The target is a bacterial phage-related protein.

Target sequence: MTWNIEFYNDSVEEAILEMPPKIQARMLRLLELIEEHGANLGPPHTESMGDGLFEIRAKAKEGIGRSLYCYMKGRHIIVLLAFVKKSSKTPRSELELARKRKSEVENEHSKPKK

Starting nanobody (VHH), numbered sequentially along the chain: EVQLVESGGGLVKPGGSLRLSCAASGFTFSDYNMAWFRQAPGKEREFVSAIYSSGRIAYADSVKGRFTISRDNAKNSLYLQMNSLRAEDTAVYYCAAVDGSGPILFMQYWGQGTLVTVSS

This is the structural model for those sequences.
């Protein structure tokens, strides 16, 4: 049983598409596993960030690719933010942006996507 | 029946140029996100460039500044202008499509591919 992965906007997907090659390859593998199994992959693949927000960590020598995502009804997973950082911690500003986008998506779930 | 047919591949020297085309049928072309992927022998398929139904464009870091993606919705065609070609660009190039609400990373339809060889 598969899940539908969507992106908050095209800019989020573009961030993943433009990641360094080894980070991108690992990110794509993790997204494929989430598509097949849902978000219940657990550490080290995913981590709960609280309040229904989750993070994928794609580590390679080039740095750490991170994607923040949430669940929506109907087996949808929305990737809210993606970036590459060398630090082991996700910055507070990215977490706050992801939570804002999560709220927006939850409020907009009945609107058609363009 | 959905069909994607690539053309324009060939042998070219380093520094040269090629223009790839993809003729699409079986769906409303303007409603779809379109992309080019490539696969070198013994390697995984990798993203090259995409053009969304909205007109937004993305490029892989390795091709940015050298390749230009475009689409002609009236002709149901996708193009890739490849300049300043390098040996590392040698691969089979695939046209791919996903409906406009779908992500580039999870393509629905794939062409058969066209071979590009960059060699001295």
């Amino acid at each position: 049983m598969t899940w539908n992965i969507e992106f908050y906007n095209d800019s989020v997907e573009e961030a993943i598409l433009e990641m360094p090659p080894k980070i991108q390859a690992r990110m794509l593998r993790l997204l494929e596993l989430i598509e097949e199994h849902g978000a219940n992959l657990g550490p080290p693949h995913t981590e709960s960030m609280g309040d229904g927000l989750f993070e994928i960590r794609a580590k390679a020598k080039e740095g750490i690719g991170r994607s923040l995502y949430c669940y929506m009804k109907g087996r949808h997973i929305i990737v809210l933010l993606a970036f590459v950082k060398k630090s082991s911690k996700t910055p507070r500003s990215e977490l706050e942006l992801a939570r804002k986008r999560k709220s927006e998506v939850e409020n907009e779930h009945s609107k058609p996507k363009k | 029946e959905v069909q994607l047919v690539e053309s324009g591949g060939g042998l070219v020297k380093p520094g040269g140029s090629l223009r790839l085309s993809c003729a699409a049928s079986g769906f409303t072309f303007s409603d779809y996100n379109m992309a080019w992927f490539r696969q070198a022998p013994g390697k995984e398929r990798e993203f090259v460039s995409a053009i969304y139904s909205s007109g937004r464009i993305a490029y892989a870091d390795s091709v940015k500044g050298r390749f230009t993606i475009s689409r002609d919705n009236a002709k149901n065609s996708l193009y890739l202008q490849m300049n300043s070609l390098r040996a590392e660009d040698t691969a089979v190039y695939y046209c791919a499509a996903v409906d406009g609400s779908g992500p580039i990373l999870f393509m629905q339809y794939w062409g058969q591919g066209t071979l590009v060889t960059v060699s001295s």

All structures and outcomes described here are predictions from a structural model, and none has been verified by measurement.

The first mutant, I57V/S101T, ranks about the same as the starting design. In CDR2, valine only grazes target E14, as isoleucine does, and in CDR3 neither serine nor threonine at 101 keeps a consistent contact. Conservative changes at such peripheral sites probably leave the interface much as it is. The starting sequence remains the working design, the best so far and the parent of each new mutant.

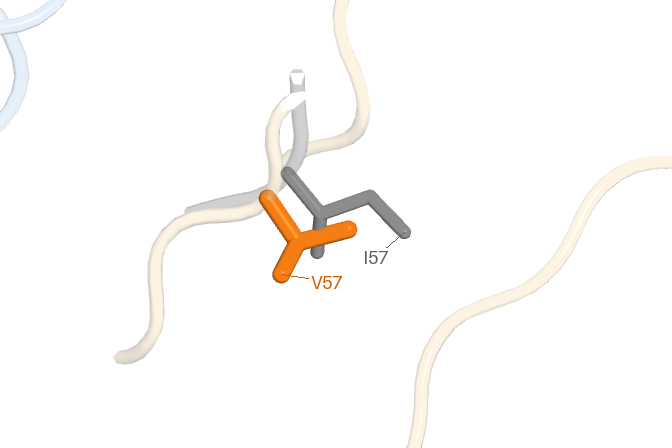
Close-up of I57V, with the old side chain gray and the new one orange; target residues, blue in close-ups, are too distant to be drawn here. In every panel, a dashed line is a polar contact in that particular model; the text follows the consensus of the predictions, so the two can differ.

Y52H/R56H scores below the working design. Before mutation, CDR2 residue Y52 rests against target D10 and hydrogen-bonds to E13, while binder R56 lies along target D10 and S11 and forms a salt bridge with E14. The mutant cannot be placed reliably on the target. Histidine is shorter than either residue and mostly uncharged, so it plausibly serves this acidic patch less well.

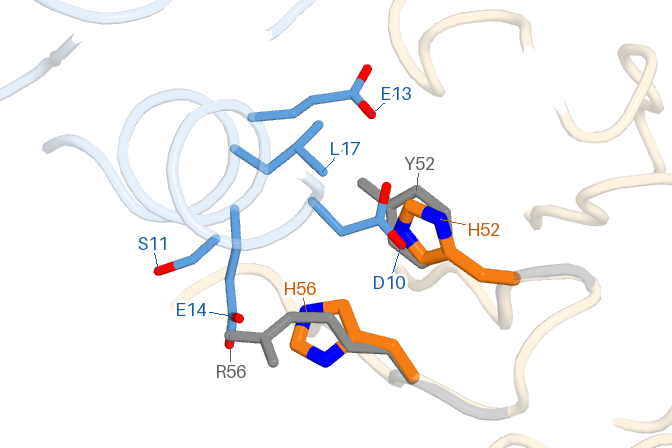
Y52H/R56H laid onto the working design's pose, with target D10, S11, E13, E14 and L17.

R56K/L105I underperforms in silico. The original L105, in CDR3, sits among target F7, E13, I16, L17 and L28, with a backbone hydrogen bond to E13. Lysine preserves the charge at binder position 56 and isoleucine the hydrophobicity at 105, yet the mutant has no dependable binding geometry. Side-chain shape may therefore matter at one or both sites.

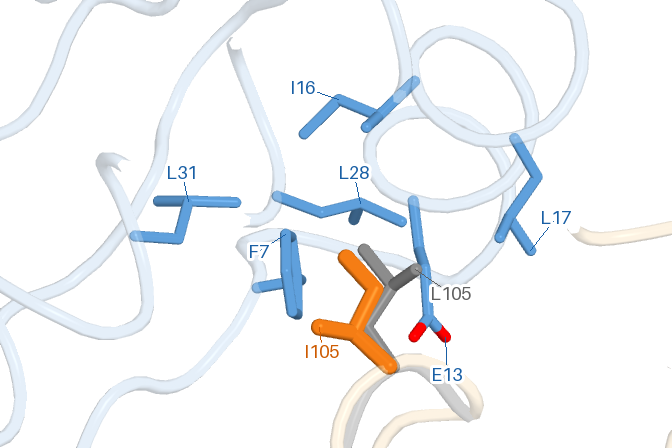
L105I among target F7, E13, I16, L17, L28 and L31.

With I104H, predicted affinity decreases sharply. Binder I104 lies against target E13 and L17 and hydrogen-bonds to E13 through its backbone. The mutant's placement is uncertain, but a polar imidazole is probably a poor substitute for an aliphatic side chain beside the target's leucine.

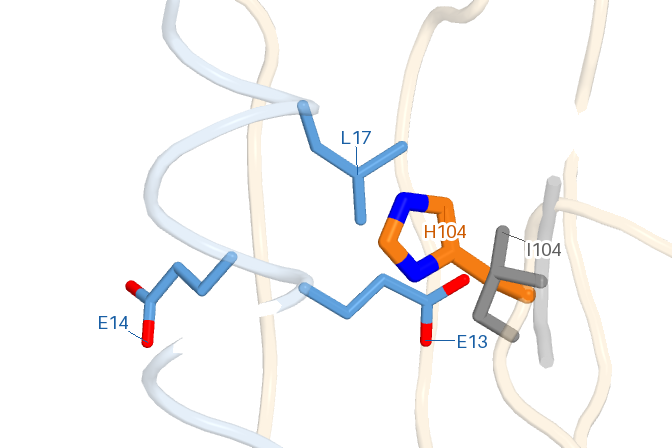
I104H superimposed on the working design's pose, beside target E13, E14 and L17.

L105Y/F106Y is computed to be unfavorable. In the working design, L105 occupies the hydrophobic patch around target F7 and L28, and binder F106 touches target I5 and E35. No trustworthy pose emerges for the mutant. Extra bulk at 105, or the cost of burying hydroxyl groups, could account for the loss.

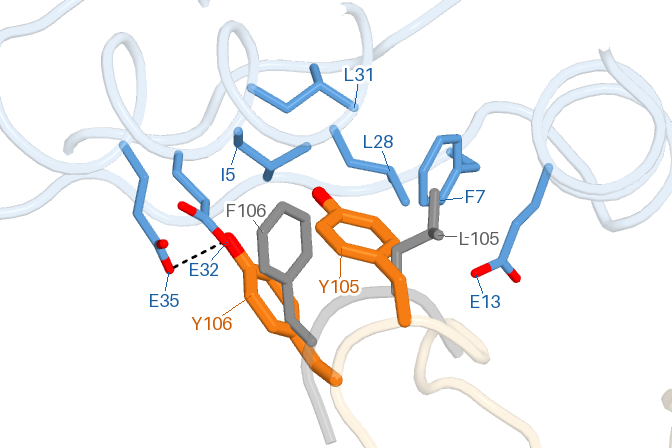
L105Y/F106Y with target I5, F7, E13, L28, L31, E32 and E35.

I104W/L105W ranks far worse than the working design. Both original side chains lean on target L17, and both backbones hydrogen-bond to target E13. The model does not settle on a binding mode for the mutant, and adjacent indole rings may be too large to let the loop approach the target helix so closely.

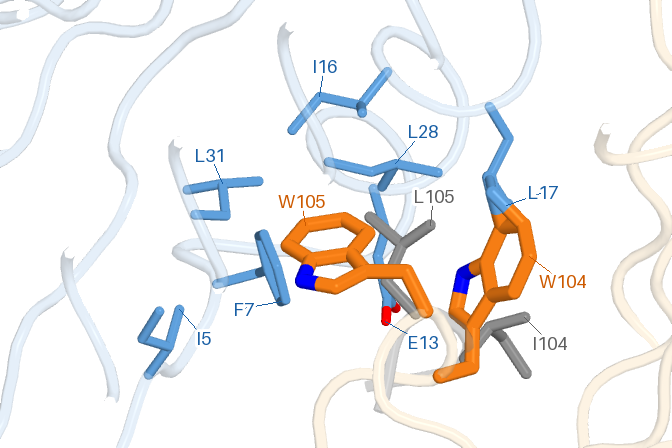
I104W/L105W near target residues including F7, E13, I16, L17 and L28.

Y52R scores above the working design. Tyrosine contacts target D10 and hydrogen-bonds to E13, whereas arginine keeps the D10 contact and forms salt bridges with D10, E13 and E14. Its long, positively charged side chain appears well matched to these carboxylates, which cluster along a helix. Elsewhere, framework residues E44 and E46 gain contacts with target A25 and P21, respectively. The improvement comes even though binder F106 leaves target I5 and binder D61 approaches the like-charged target E18. Y52R is carried forward.

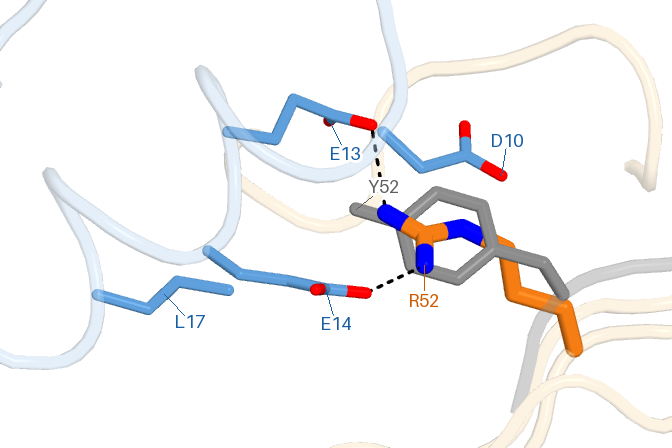
Y52R beside target D10, E13, E14 and L17.

On this background, I104Y/L105W is computed to be strongly unfavorable. It replaces the aliphatic pair that covers target L17 and reaches F7, I16 and L28, and the new contacts cannot be assigned with confidence. As with the double tryptophan mutant, crowding by large rings is a reasonable explanation.

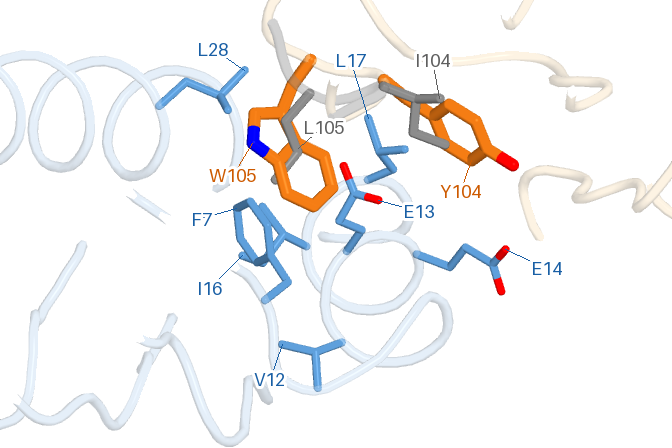
I104Y/L105W laid onto the working design's pose, with target residues including F7, E13, I16, L17 and L28.

Predicted affinity decreases steeply for R52F/R56G. In the working design, these arginines together form salt bridges with target D10, E13 and E14, and binder R56 also hydrogen-bonds to target S11. Neither phenylalanine nor glycine can supply such side-chain interactions. The mutant lacks a reliable pose, consistent with CDR2 depending on charge complementarity.

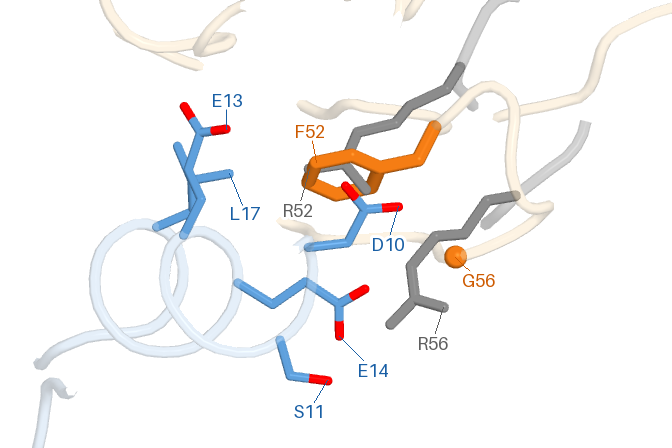
R52F/R56G with target D10, S11, E13, E14 and L17.

D99P/P103Y outperforms the working design in silico by a wide margin. Proline at 103 touches only target F7, while tyrosine spreads across E6, F7 and E13 and hydrogen-bonds to the F7 backbone. Binder F106 also regains target I5. An aromatic ring with a polar tip seems suited to this surface, where a target strand meets a helix. Binder position 99 has no persistent contact before or after, although proline could shape the loop, so this mutant alone cannot apportion the gain. Both mutations join Y52R in the working design.

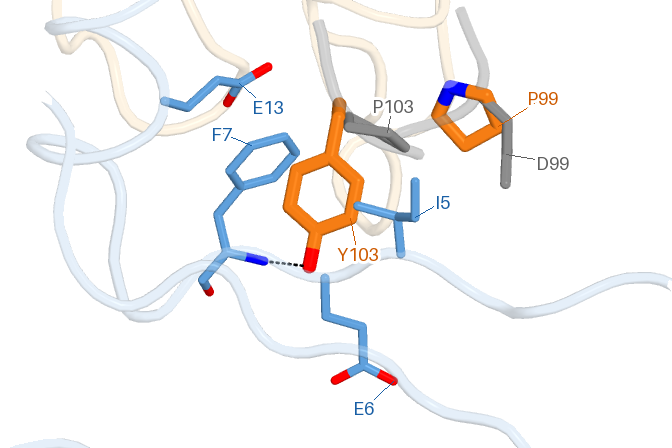
D99P/P103Y with target I5, E6, F7 and E13.

R52Y/Y103H scores far below the new working design. Restoring tyrosine at 52 exchanges the salt bridges to target D10, E13 and E14 for a hydrogen bond to E13. Histidine at 103 still touches target F7 and hydrogen-bonds to E6 and the I5 backbone, but gives up the E13 contact and the bond to the F7 backbone. The new polar contacts apparently fail to compensate, and either mutation may contribute.

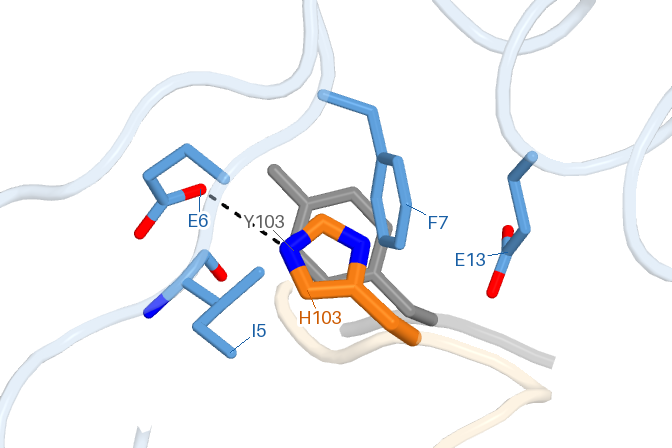
Y103H beside target I5, E6, F7 and E13.

F106P ranks far worse than the working design. Phenylalanine lies against target I5 and F7, whereas proline makes no lasting contact. The neighboring binder residue L105 also loses its packing against target F7, E13 and I16, although binder I104 gains some against E13. Proline thus seems both to remove a hydrophobic surface and to disturb the adjacent loop.

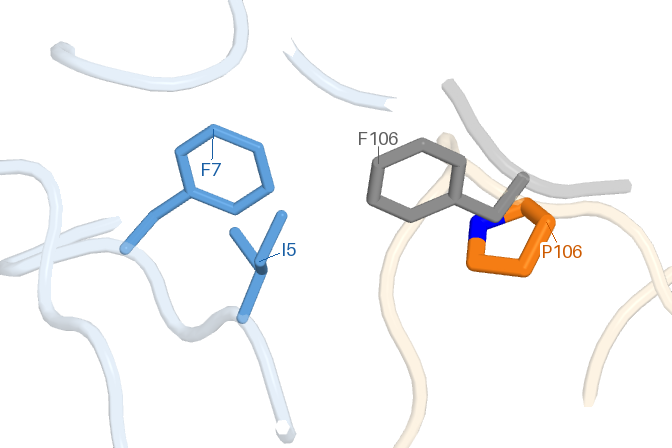
F106P with target I5 and F7.

For Y103P/I104L, the computed effect is highly unfavorable. Proline at 103 retains only the contact with target F7, while leucine at 104 preserves the backbone hydrogen bond to target E13 and touches E13 and L17. Binder R56 gains a salt bridge to target D10, but binder K64 loses its bridge to target E18, and binder F106 separates from target F7. The local losses point toward position 103, without excluding a cost from leucine.

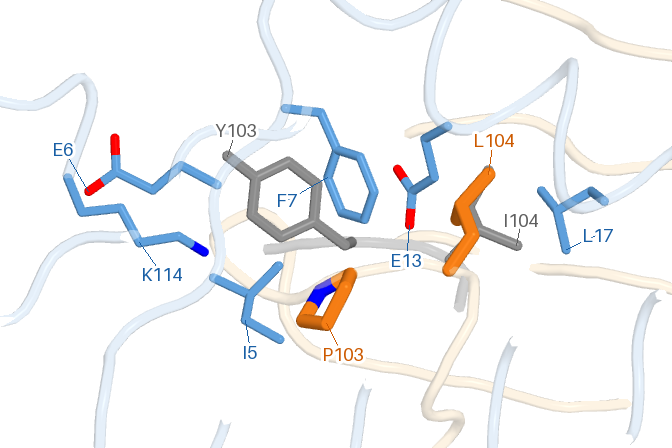
Y103P/I104L near target I5, E6, F7, E13, L17 and K114.

Y103F/F106W scores about level with the working design and is not adopted. Phenylalanine at 103 stays against target F7 and E13 but lacks the E6 contact and the hydrogen bond to the F7 backbone. Tryptophan at 106 keeps target F7, trades I5 for L28, L31 and E32, and hydrogen-bonds to E32. Binder E44, E46 and R56 lose some packing. Either the tyrosine hydroxyl is dispensable or the larger ring at 106 offsets its removal; the pair does not distinguish these readings.

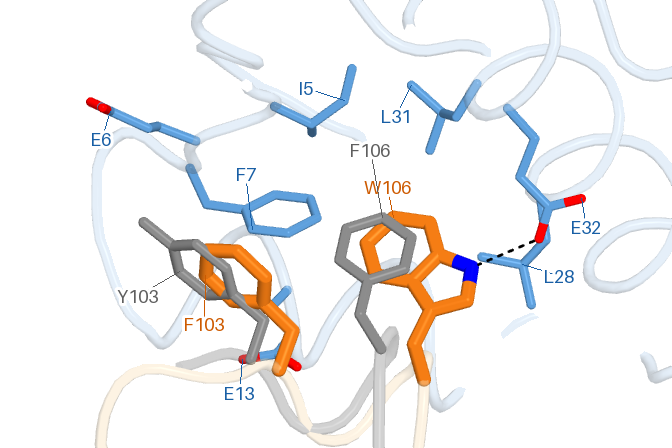
Y103F/F106W with target I5, E6, F7, E13, L28, L31 and E32.

Y103P alone causes a large decrease in predicted affinity. Proline still touches target F7, but the contacts with E6 and E13 and the bond to the F7 backbone disappear. New framework contacts, from F37 to target L17 and from E44 to target P21 and K22, do not make up the difference. Because binder P99 is retained, this reversion isolates Y103 as a major contributor to the gain from D99P/P103Y.

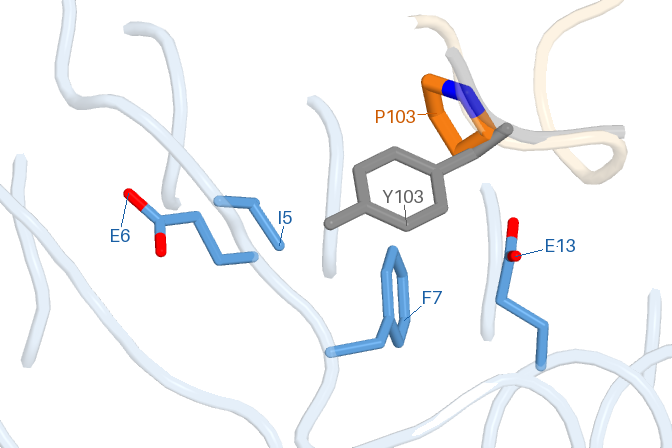
Y103P beside target I5, E6, F7 and E13.

Y103K ranks worse than the working design. Lysine keeps only the contact with target F7 and forms no salt bridge with the nearby E6 or E13. Acidic neighbors evidently do not guarantee a benefit from positive charge, and this site seems to prefer a broad ring to a flexible chain.

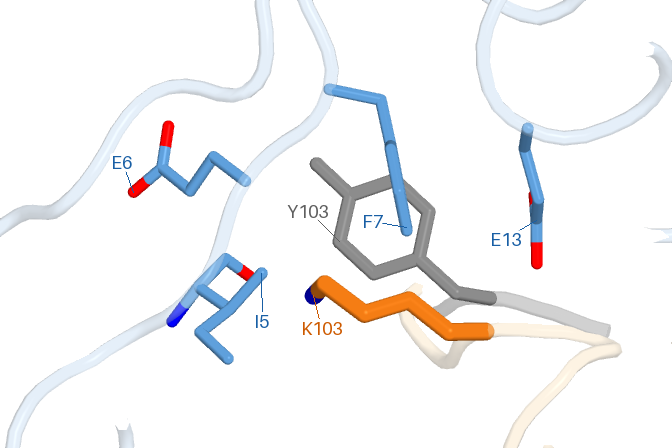
Y103K with target I5, E6, F7 and E13.

R56Y/Y103N underperforms markedly in silico. It removes both the arginine that pairs with target E14 and the ring that covers target E6, F7 and E13. The resulting pose is too uncertain to interpret, though weakening CDR2 and CDR3 contacts together is a likely cause.

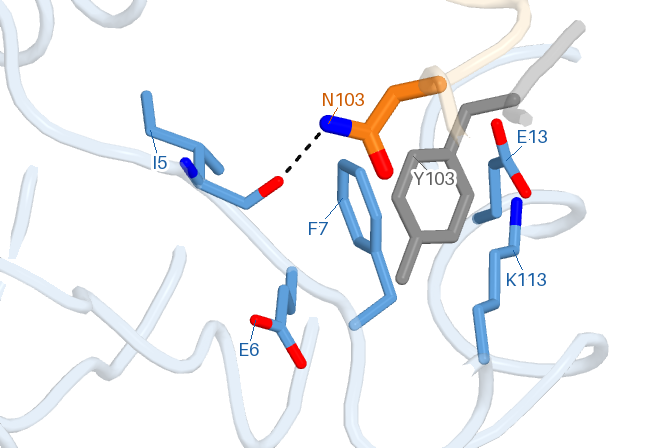
Y103N near target I5, E6, F7, E13 and K113.

A58R/Y103L scores far below the working design. Alanine at 58 simply touches target E14, and arginine adds salt bridges to E14 and E18. However, binder K64 loses its own bridge to target E18, so the new charge may partly displace an existing interaction. Leucine at 103 contacts target F7 and E13, but not E6, and cannot make the tyrosine's hydrogen bond. Binder R56 and F106 also lose packing against target D10 and I5, respectively. The effect of A58R by itself remains unknown.

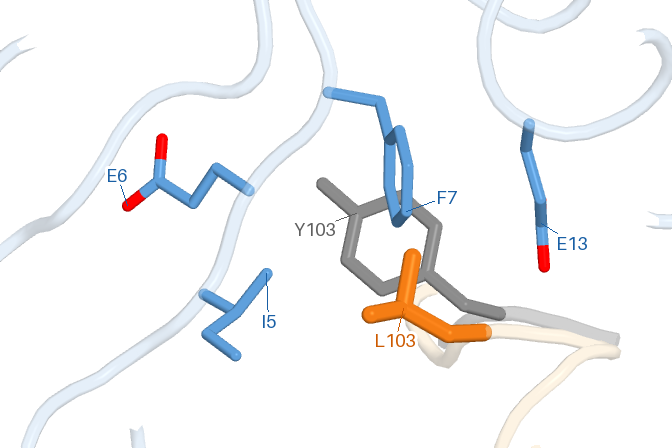
Y103L beside target I5, E6, F7 and E13.

I104Y is computed to be strongly unfavorable. Tyrosine keeps the backbone hydrogen bond to target E13 and the contact with L17, and adds packing against E13. Binder R56 gains a salt bridge with target D10, while binder K64 loses its bridge with target E18. These contacts do not explain so large a drop, although every mutant with an aromatic ring at 104 ranks far worse than its parent.

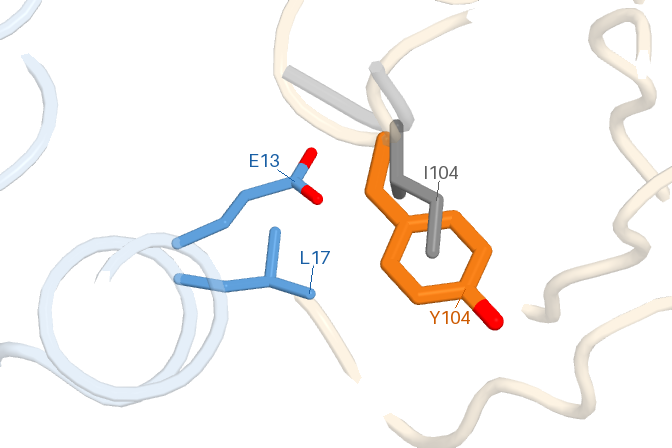
I104Y with target E13 and L17.

The best design overall is Y52R/D99P/P103Y, which ranks far better than the starting nanobody and has a confidently predicted interface.

Final sequence: EVQLVESGGGLVKPGGSLRLSCAASGFTFSDYNMAWFRQAPGKEREFVSAIRSSGRIAYADSVKGRFTISRDNAKNSLYLQMNSLRAEDTAVYYCAAVPGSGYILFMQYWGQGTLVTVSS

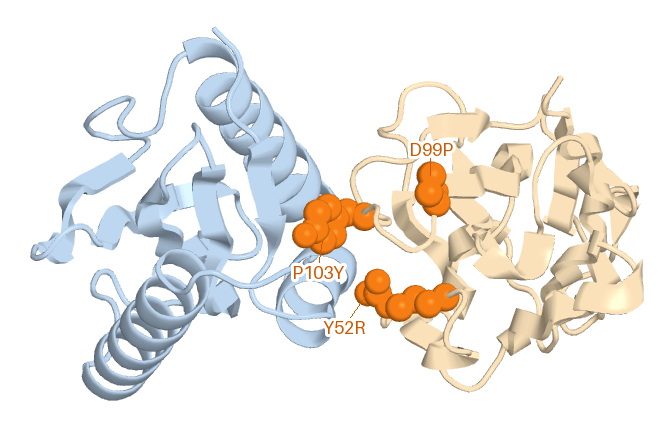
The whole final complex, with the target pale blue, the binder pale orange and side chains that differ from the start as orange spheres.

The predictions favor a binder that meets the target's acidic helix with positive charge and covers the adjoining hydrophobic surface with closely fitting side chains. In CDR2, this means arginine at 52, facing target D10, E13 and E14, and retaining arginine at 56, although that position is only changed alongside others. In CDR3, position 103 favors tyrosine against target E6, F7 and E13. Isoleucine at 104 and leucine at 105 provide aliphatic cover for target L17 and its surroundings, with backbone hydrogen bonds to E13. Binder position 106 favors an aromatic ring near target F7, and phenylalanine at 103 combined with tryptophan at 106 is a comparable alternative. Framework residues F47 and K64 add contacts with target L17 and E18, respectively.

Conservative changes at binder positions 57 and 101 appear neutral, and the contribution of P99 is unresolved. The predictions argue against removing the CDR2 arginines, placing aromatic rings at 104, introducing proline at 103 or 106, and replacing the ring at 103 with lysine. Bulky residues at 105 and smaller ones such as histidine, asparagine or leucine at 103 also look unfavorable, though that evidence comes only from double mutants.